User: The target is an HTH hxlR-type domain-containing protein from Actinomycetes: MGLVRDVLARVGDKWTVLVITTLGDGPLRFTALHERIAGVSQRMLSQTLRSLTRDGLITRTAYAEVPPRVEYELTPLGRSLSDTVTHVVRWVQAHQIEIVHNREVFDGAGSAAP

The starting design is an 85-residue minibinder: SLEEELERLFDVLEELHKEYIRITGGSDPEIARDLEVALDYYHYIRTIFDFEEDPDPDRIRRLLRQMRRYMERIERKLERARRRQ

Predicted starting complex, target first:
């Protein structure tokens, strides 16, 4: 139950979603991720990558070159989560007009009624 | 500690990246490469702390020295870019 709550919170995290989707096309270095994800700070991106690595959703591969090279890549588990998130996003896109309409009706009724 | 020093350097590196964008608009490939190398040193050292039990402090100090060297290169190149403004 605690793990389910933690994963659901992760799925709702903007930076987690953006990292997972950006890695969809293969491994990337930190700078490439930072360039592709508008608005994320280096500190926030680093923290997000560490959390995803801890959960086994991405791997961090450190090559002992001179200078060193570090790459991030989705694991099979991470790719499975990415597919799940995509389905949720598509559901929202398919129903957003109805959701917006329902909100307008509710907000109009609330505004008129009290 | 060496881990605290790493994290302080990372904060400085974030400020250097902001200055890079401010001064050059992100369009200087030499500075971009040095930023990439410095960030790779950070993540390499972070991996050592994350996954190795009792890492050798002299190894960490040597890697930190290299990270700092690249950060100094960035600072010098940013100063030259400022003069061209």
């Amino acid at each position: 139950m605690g793990l389910v709550r933690d994963v659901l919170a992760r799925v709702g995290d903007k930076w987690t979603v953006l990292v997972i989707t950006t890695l969809g096309d293969g491994p990337l270095r930190f700078t490439a991720l930072h360039e592709r994800i508008a608005g994320v700070s280096q500190r926030m991106l680093s923290q997000t990558l560490r959390s995803l690595t801890r959960d086994g959703l991405i791997t961090r591969t450190a090559y002992a070159e001179v200078p060193p090279r570090v790459e991030y890549e989705l694991t099979p588990l991470g790719r499975s989560l990415s597919d799940t998130v995509t389905h949720v996003v598509r559901w929202v896109q398919a129903h957003q007009i109805e959701i917006v309409h329902n909100r307008e009706v509710f907000d109009g009724a609330g505004s008129a009624a009290p | 500690s060496l881990e605290e020093e790493l994290e302080r350097l990372f904060d400085v590196l974030e400020e250097l990246h902001k200055e890079y964008i401010r001064i050059t608009g992100g369009s200087d490939p030499e500075i971009a490469r040095d930023l990439e190398v410095a960030l790779d040193y950070y993540h390499y050292i972070r991996t050592i702390f994350d996954f190795e039990e009792d890492p050798d402090p002299d190894r960490i100090r040597r890697l930190l020295r290299q990270m700092r060297r690249y950060m100094e290169r960035i600072e010098r190149k940013l100063e030259r870019a400022r003069r061209r403004q």

How does it sit?

Reply: All structures and binding effects here are computed, not measured. On the binder's first helix, Glu7, Phe10, Asp11 and Glu14 gather around the target's Gln42 and Arg43. Its second helix runs from the target's Arg29, past the Pro67–Pro68 loop, to Arg50 and Arg60. Each trial alters the parent, the best design so far.

User: Would E14Q with E36Q hurt how this binder sticks to the target?

Reply: Yes, it's predicted to hurt. Position 36 keeps its hydrogen bond to the target's Thr31 but loses its salt bridge to Arg29. Position 14 shifts its hydrogen bond from the backbone of the target's Gln42 to that of Arg43. Either lost charge could matter.

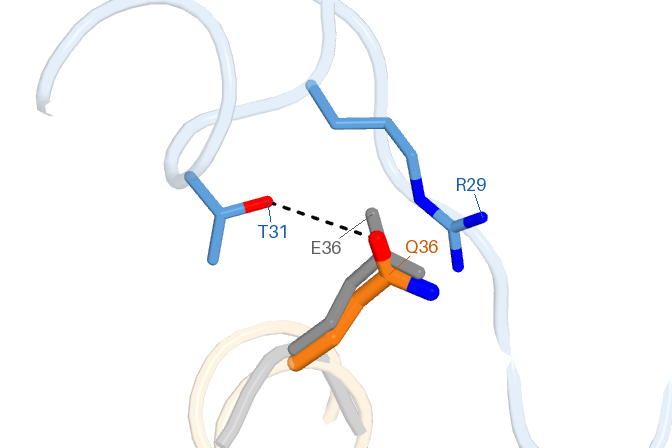
E36Q beside the target's Arg29 and Thr31, with the old side chain gray, the new one orange and target residues blue. Here and below, any dashes link polar atoms that lie close in one sampled model; the description keeps to bonds found in a majority of the models.

User: Gain, loss or no change from Y41D?

Reply: A large predicted loss. The binder's Tyr41 lies against the target's Pro67 and Pro68, which aspartate hardly reaches. Prolines offer a nonpolar surface that probably suits a ring better than a short, charged group.

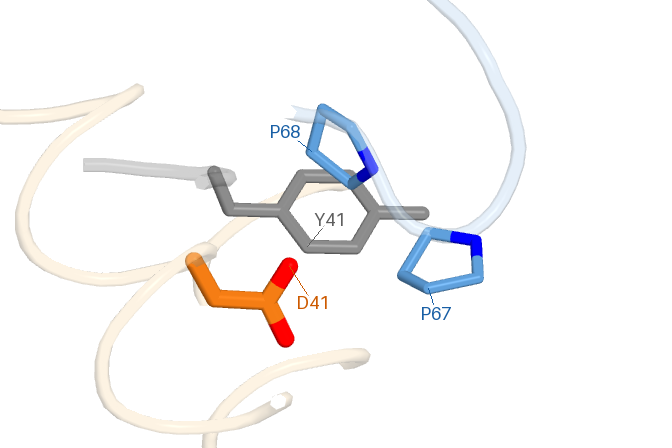
Y41D with the target's Pro67 and Pro68.

User: How is the thermodynamic favourability of binding affected by D40Y with H43I?

Reply: It goes down sharply in the prediction, leaving no reliable binding arrangement. In the parent, Asp40 pairs with the target's Arg29 and hydrogen-bonds to the Val70 backbone, while His43 contacts the target's Phe30, Ser46, Val70 and Tyr72. The swaps' effects can't be separated here.

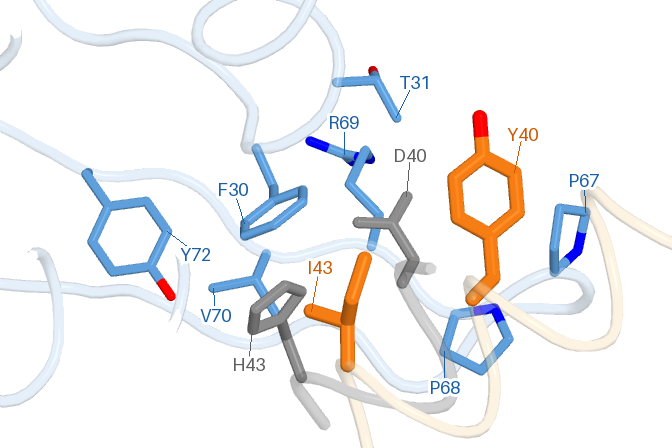
D40Y and H43I with the target's Phe30, Val70 and Tyr72.

User: Would H17Y with R46E hurt binding?

Reply: No, it should help, according to the prediction, and this becomes the parent. Tyr17 rests on the target's His34 and Gln42, as histidine did. The binder's Arg46 sat near the target's like-charged Arg50, whereas Glu46 forms a salt bridge with Arg60. Relieving repulsion is a plausible explanation, though neither swap is tested alone.

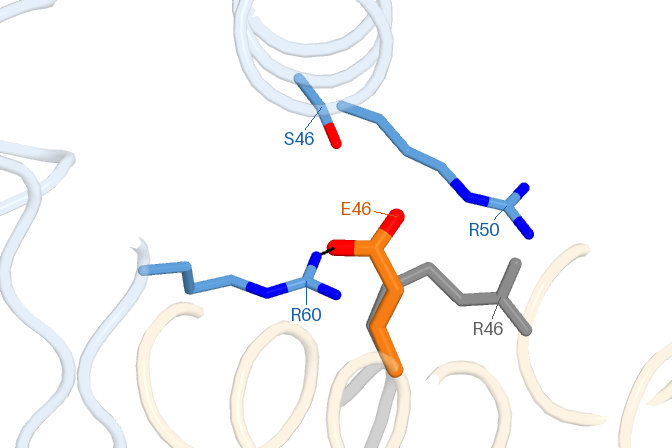
R46E with the target's Ser46, Arg50 and Arg60.

User: Gain, loss or no change from D40T with D50W?

Reply: A large computed loss. Thr40 touches the target's Pro68 but gives up the links to Arg29 and Val70. Trp50 leans on the target's Ser46 and Arg50, replacing salt bridges to Arg50 and Arg60. Nonpolar contact seems a poor substitute for these charge pairs.

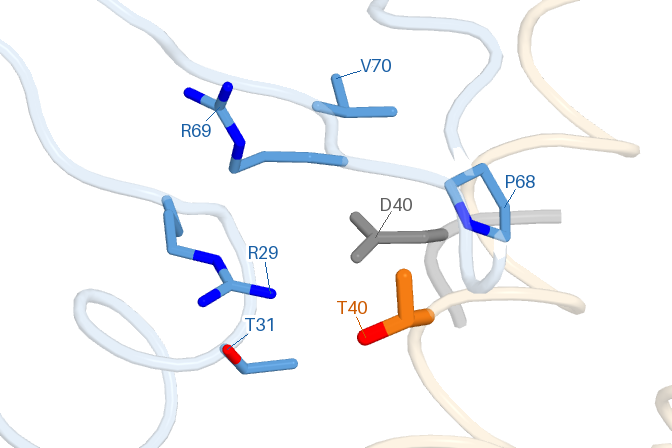
D40T with the target's Arg29, Pro68 and Val70.

User: What does E14Q alone do to the favourability of binding?

Reply: It's predicted to fall steeply. This parent's Glu14 hydrogen-bonds to the backbone of the target's Gln42 and Arg43, while Gln14 merely rests against Arg43. Those residues begin a helix, where exposed backbone NH groups probably prefer a negative charge.

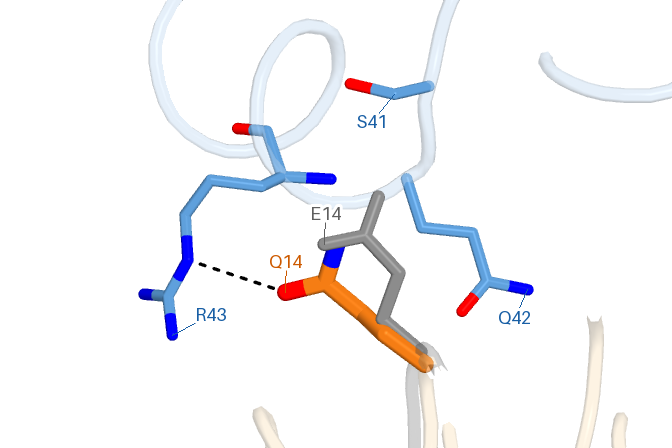
E14Q with the target's Ser41, Gln42 and Arg43.

User: Would E46D with D50E hurt?

Reply: Yes, it's expected to weaken binding. Asp46 pairs with the target's Arg50 and Arg60, but Glu50 loses the steady hold that aspartate had on them. The charge is unchanged, so side-chain reach appears to matter too.

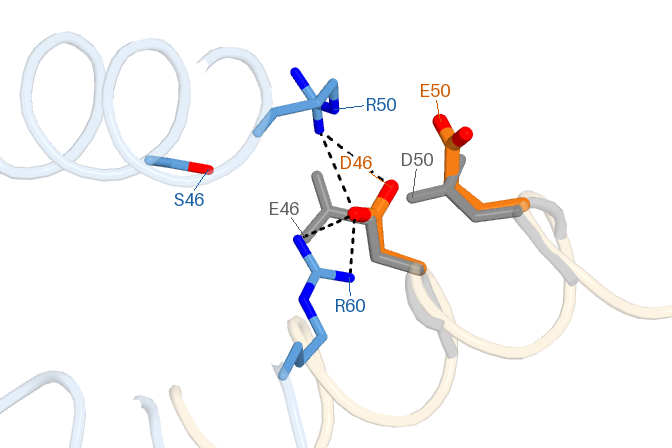
E46D and D50E with the target's Arg50 and Arg60.

User: Gain, loss or no change from E14T?

Reply: A large predicted loss, and the binder's placement becomes uncertain. Threonine is short and neutral, so it probably cannot replace glutamate's hydrogen bonds to the backbone of the target's Gln42 and Arg43.

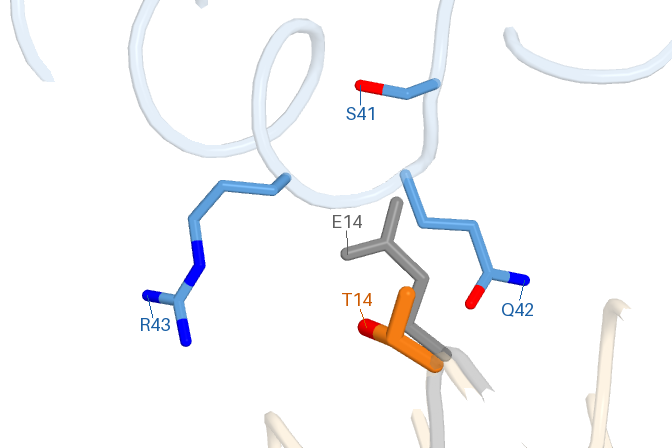
E14T with the target's Ser41, Gln42 and Arg43.

User: How does the favourability of binding respond to Y17H with E46A?

Reply: It drops greatly in the model. His17 doesn't maintain tyrosine's contact with the target's His34 and Gln42, and Ala46 cannot pair with Arg60. Simply avoiding a positive charge at binder position 46 may not suffice, but the change at 17 clouds that reading.

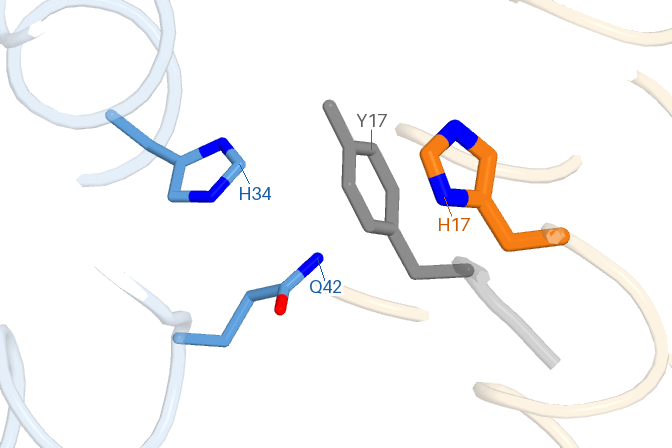
Y17H with the target's His34 and Gln42.

User: Would L39E hurt how the binder sticks?

Reply: Yes, it's predicted to. Leu39 nestles against the target's Phe30 and Gln42. Glu39 still touches Phe30 and adds hydrogen bonds to Thr31 and Gln42, but the binder's Glu36 loses its own bond to Thr31. Burying a charge beside an aromatic ring may cost more than the new bonds repay.

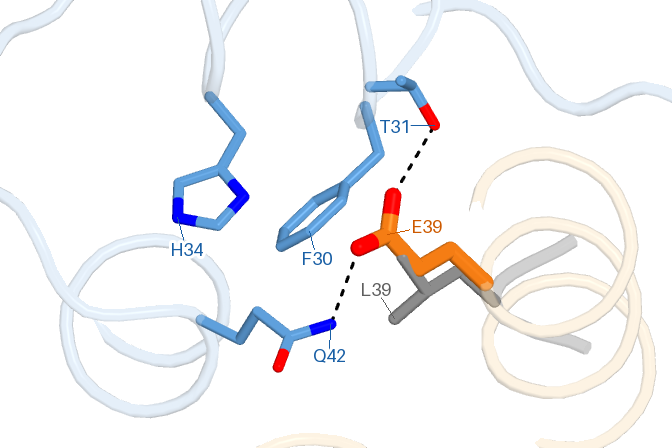
L39E with the target's Phe30, Thr31 and Gln42.

User: Gain, loss or no change from Y41F?

Reply: Essentially no predicted change, so the parent stays. Phe41 covers the target's Pro67 and Pro68 as tyrosine does. Together with the aspartate result, this suggests that the ring matters and the hydroxyl is dispensable.

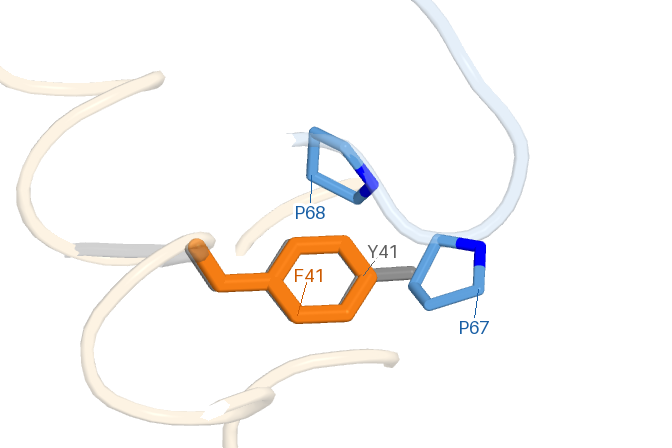
Y41F with the target's Pro67 and Pro68.

User: How is the favourability of binding affected by E14F with Y44L?

Reply: It's predicted to go far down, with no dependable fit. Phenylalanine cannot make Glu14's hydrogen bonds, and leucine removes the ring lying on the target's Ala62, Ala64 and Pro68. Other swaps at 14 are very damaging alone, so this says little about Leu44.

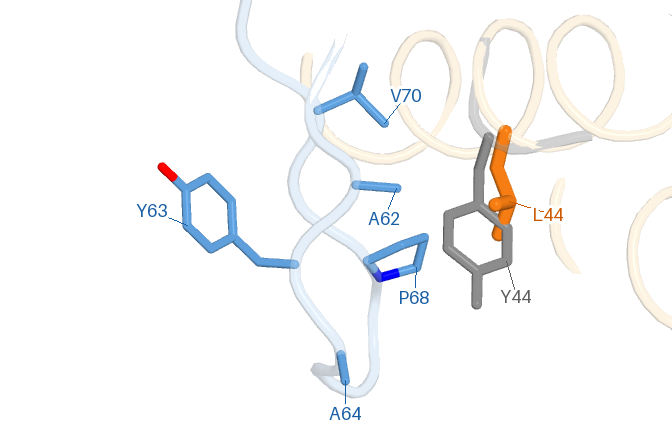
Y44L with the target's Ala62, Ala64 and Pro68.

User: Would D50F hurt?

Reply: Yes, modelled binding weakens. Phe50 lies against the target's Arg50, but aspartate's salt bridges to Arg50 and Arg60 are gone. A ring on an arginine apparently doesn't make up for them.

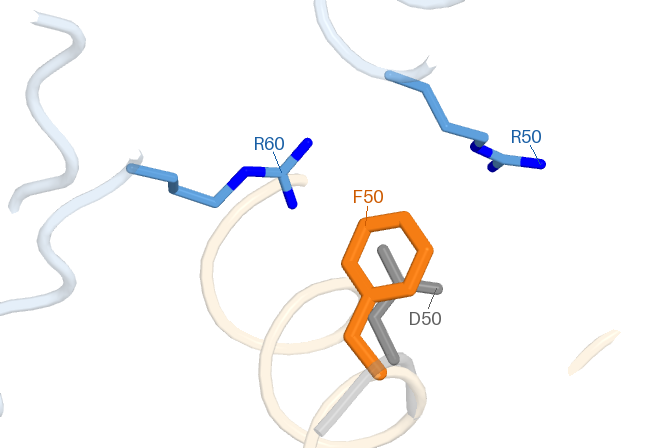
D50F with the target's Arg50 and Arg60.

User: Gain, loss or no change from R33H with H43N?

Reply: No real change is predicted, and neither swap is kept. Neither residue at binder position 33 steadily touches the target. Asn43 stays on the target's Val70, leaves Phe30, and hydrogen-bonds to Tyr72 instead of Ser46, which suggests some tolerance there.

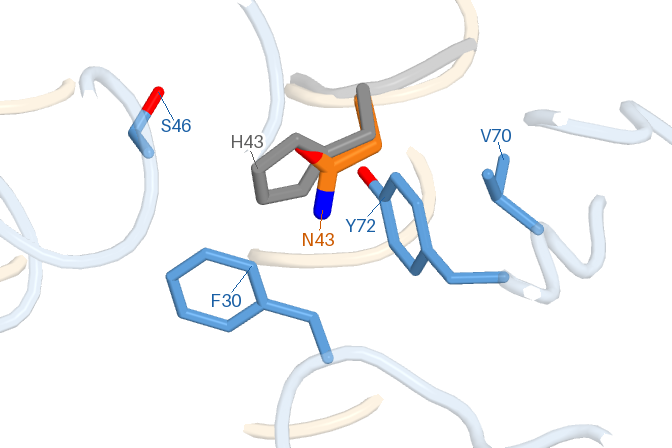
H43N with the target's Phe30, Ser46, Val70 and Tyr72.

User: What happens to the favourability of binding with F51E?

Reply: It's predicted to go up, making this the parent. Phe51 only grazes the target's Thr53 and Arg60, and Glu51 only grazes Arg60, but the binder's Thr47 and Asp50 now settle against that arginine. Extra negative charge near a positive patch may help, though Glu51 forms no salt bridge.

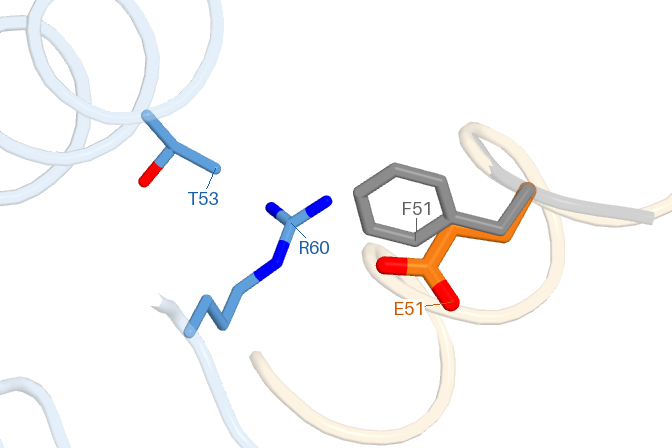
F51E with the target's Thr53 and Arg60.

User: Would Y44F hurt binding?

Reply: No, likely no real effect on predicted binding, so Tyr44 stays. Phe44 keeps the target's Ala62, Ala64 and Pro68, trading Val70 for Tyr63. This largely nonpolar patch seems not to need the hydroxyl.

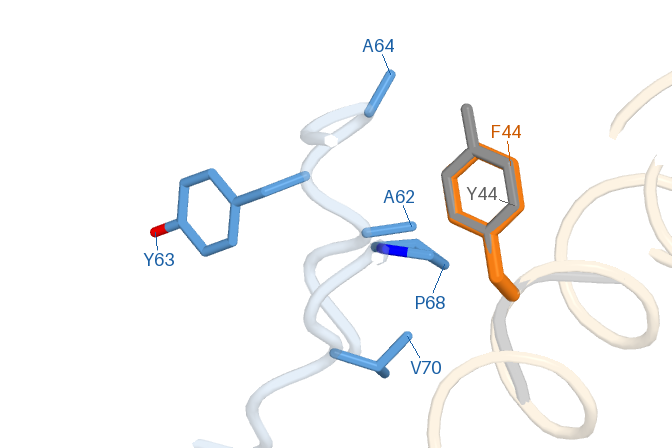
Y44F with the target's Ala62, Tyr63, Ala64, Pro68 and Val70.

User: Gain, loss or no change from H43F?

Reply: About the same in the prediction, so His43 stays. Phe43 sits against the target's Phe30, Ser46 and Val70 without histidine's hydrogen bond to Ser46. That bond appears replaceable.

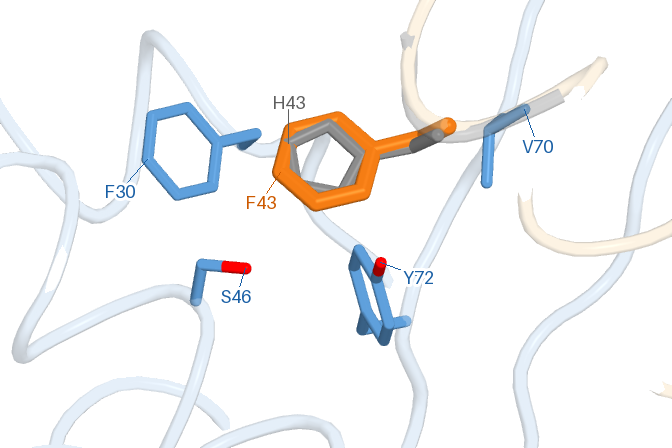
H43F with the target's Phe30, Ser46 and Val70.

User: Which design is best overall?

Reply: The one carrying H17Y, R46E and F51E, which is predicted to bind far better than the start and has a confidently modelled interface: SLEEELERLFDVLEELYKEYIRITGGSDPEIARDLEVALDYYHYIETIFDEEEDPDPDRIRRLLRQMRRYMERIERKLERARRRQ

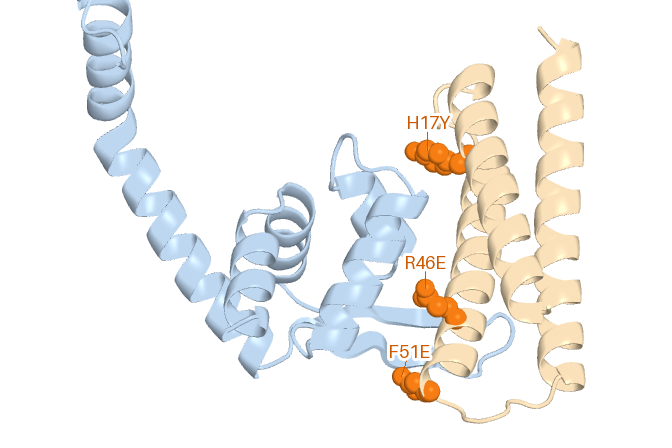
The final complex, with the target pale blue, the binder pale orange and side chains that differ from the start as orange spheres.

User: What does this target want from a binder?

Reply: The predictions favor well-placed acids: Glu14 at the backbone of the target's Gln42 and Arg43, Asp50 between its Arg50 and Arg60, and Glu51 nearby. Binder residues Glu36 and Asp40 by the target's Arg29, Glu46 by its Arg60, and Tyr17 on its His34 also look useful, though these were only changed in pairs.

Between the charged sites, the predictions favor nonpolar contact: Leu39 on the target's Phe30, and tyrosine or phenylalanine at binder positions 41 and 44 along the proline loop. Binder position 43 tolerates histidine, asparagine or phenylalanine. They argue against replacing Glu14 or Asp50, putting acids at 39 or 41, and probably against facing the target's arginines with another positive charge.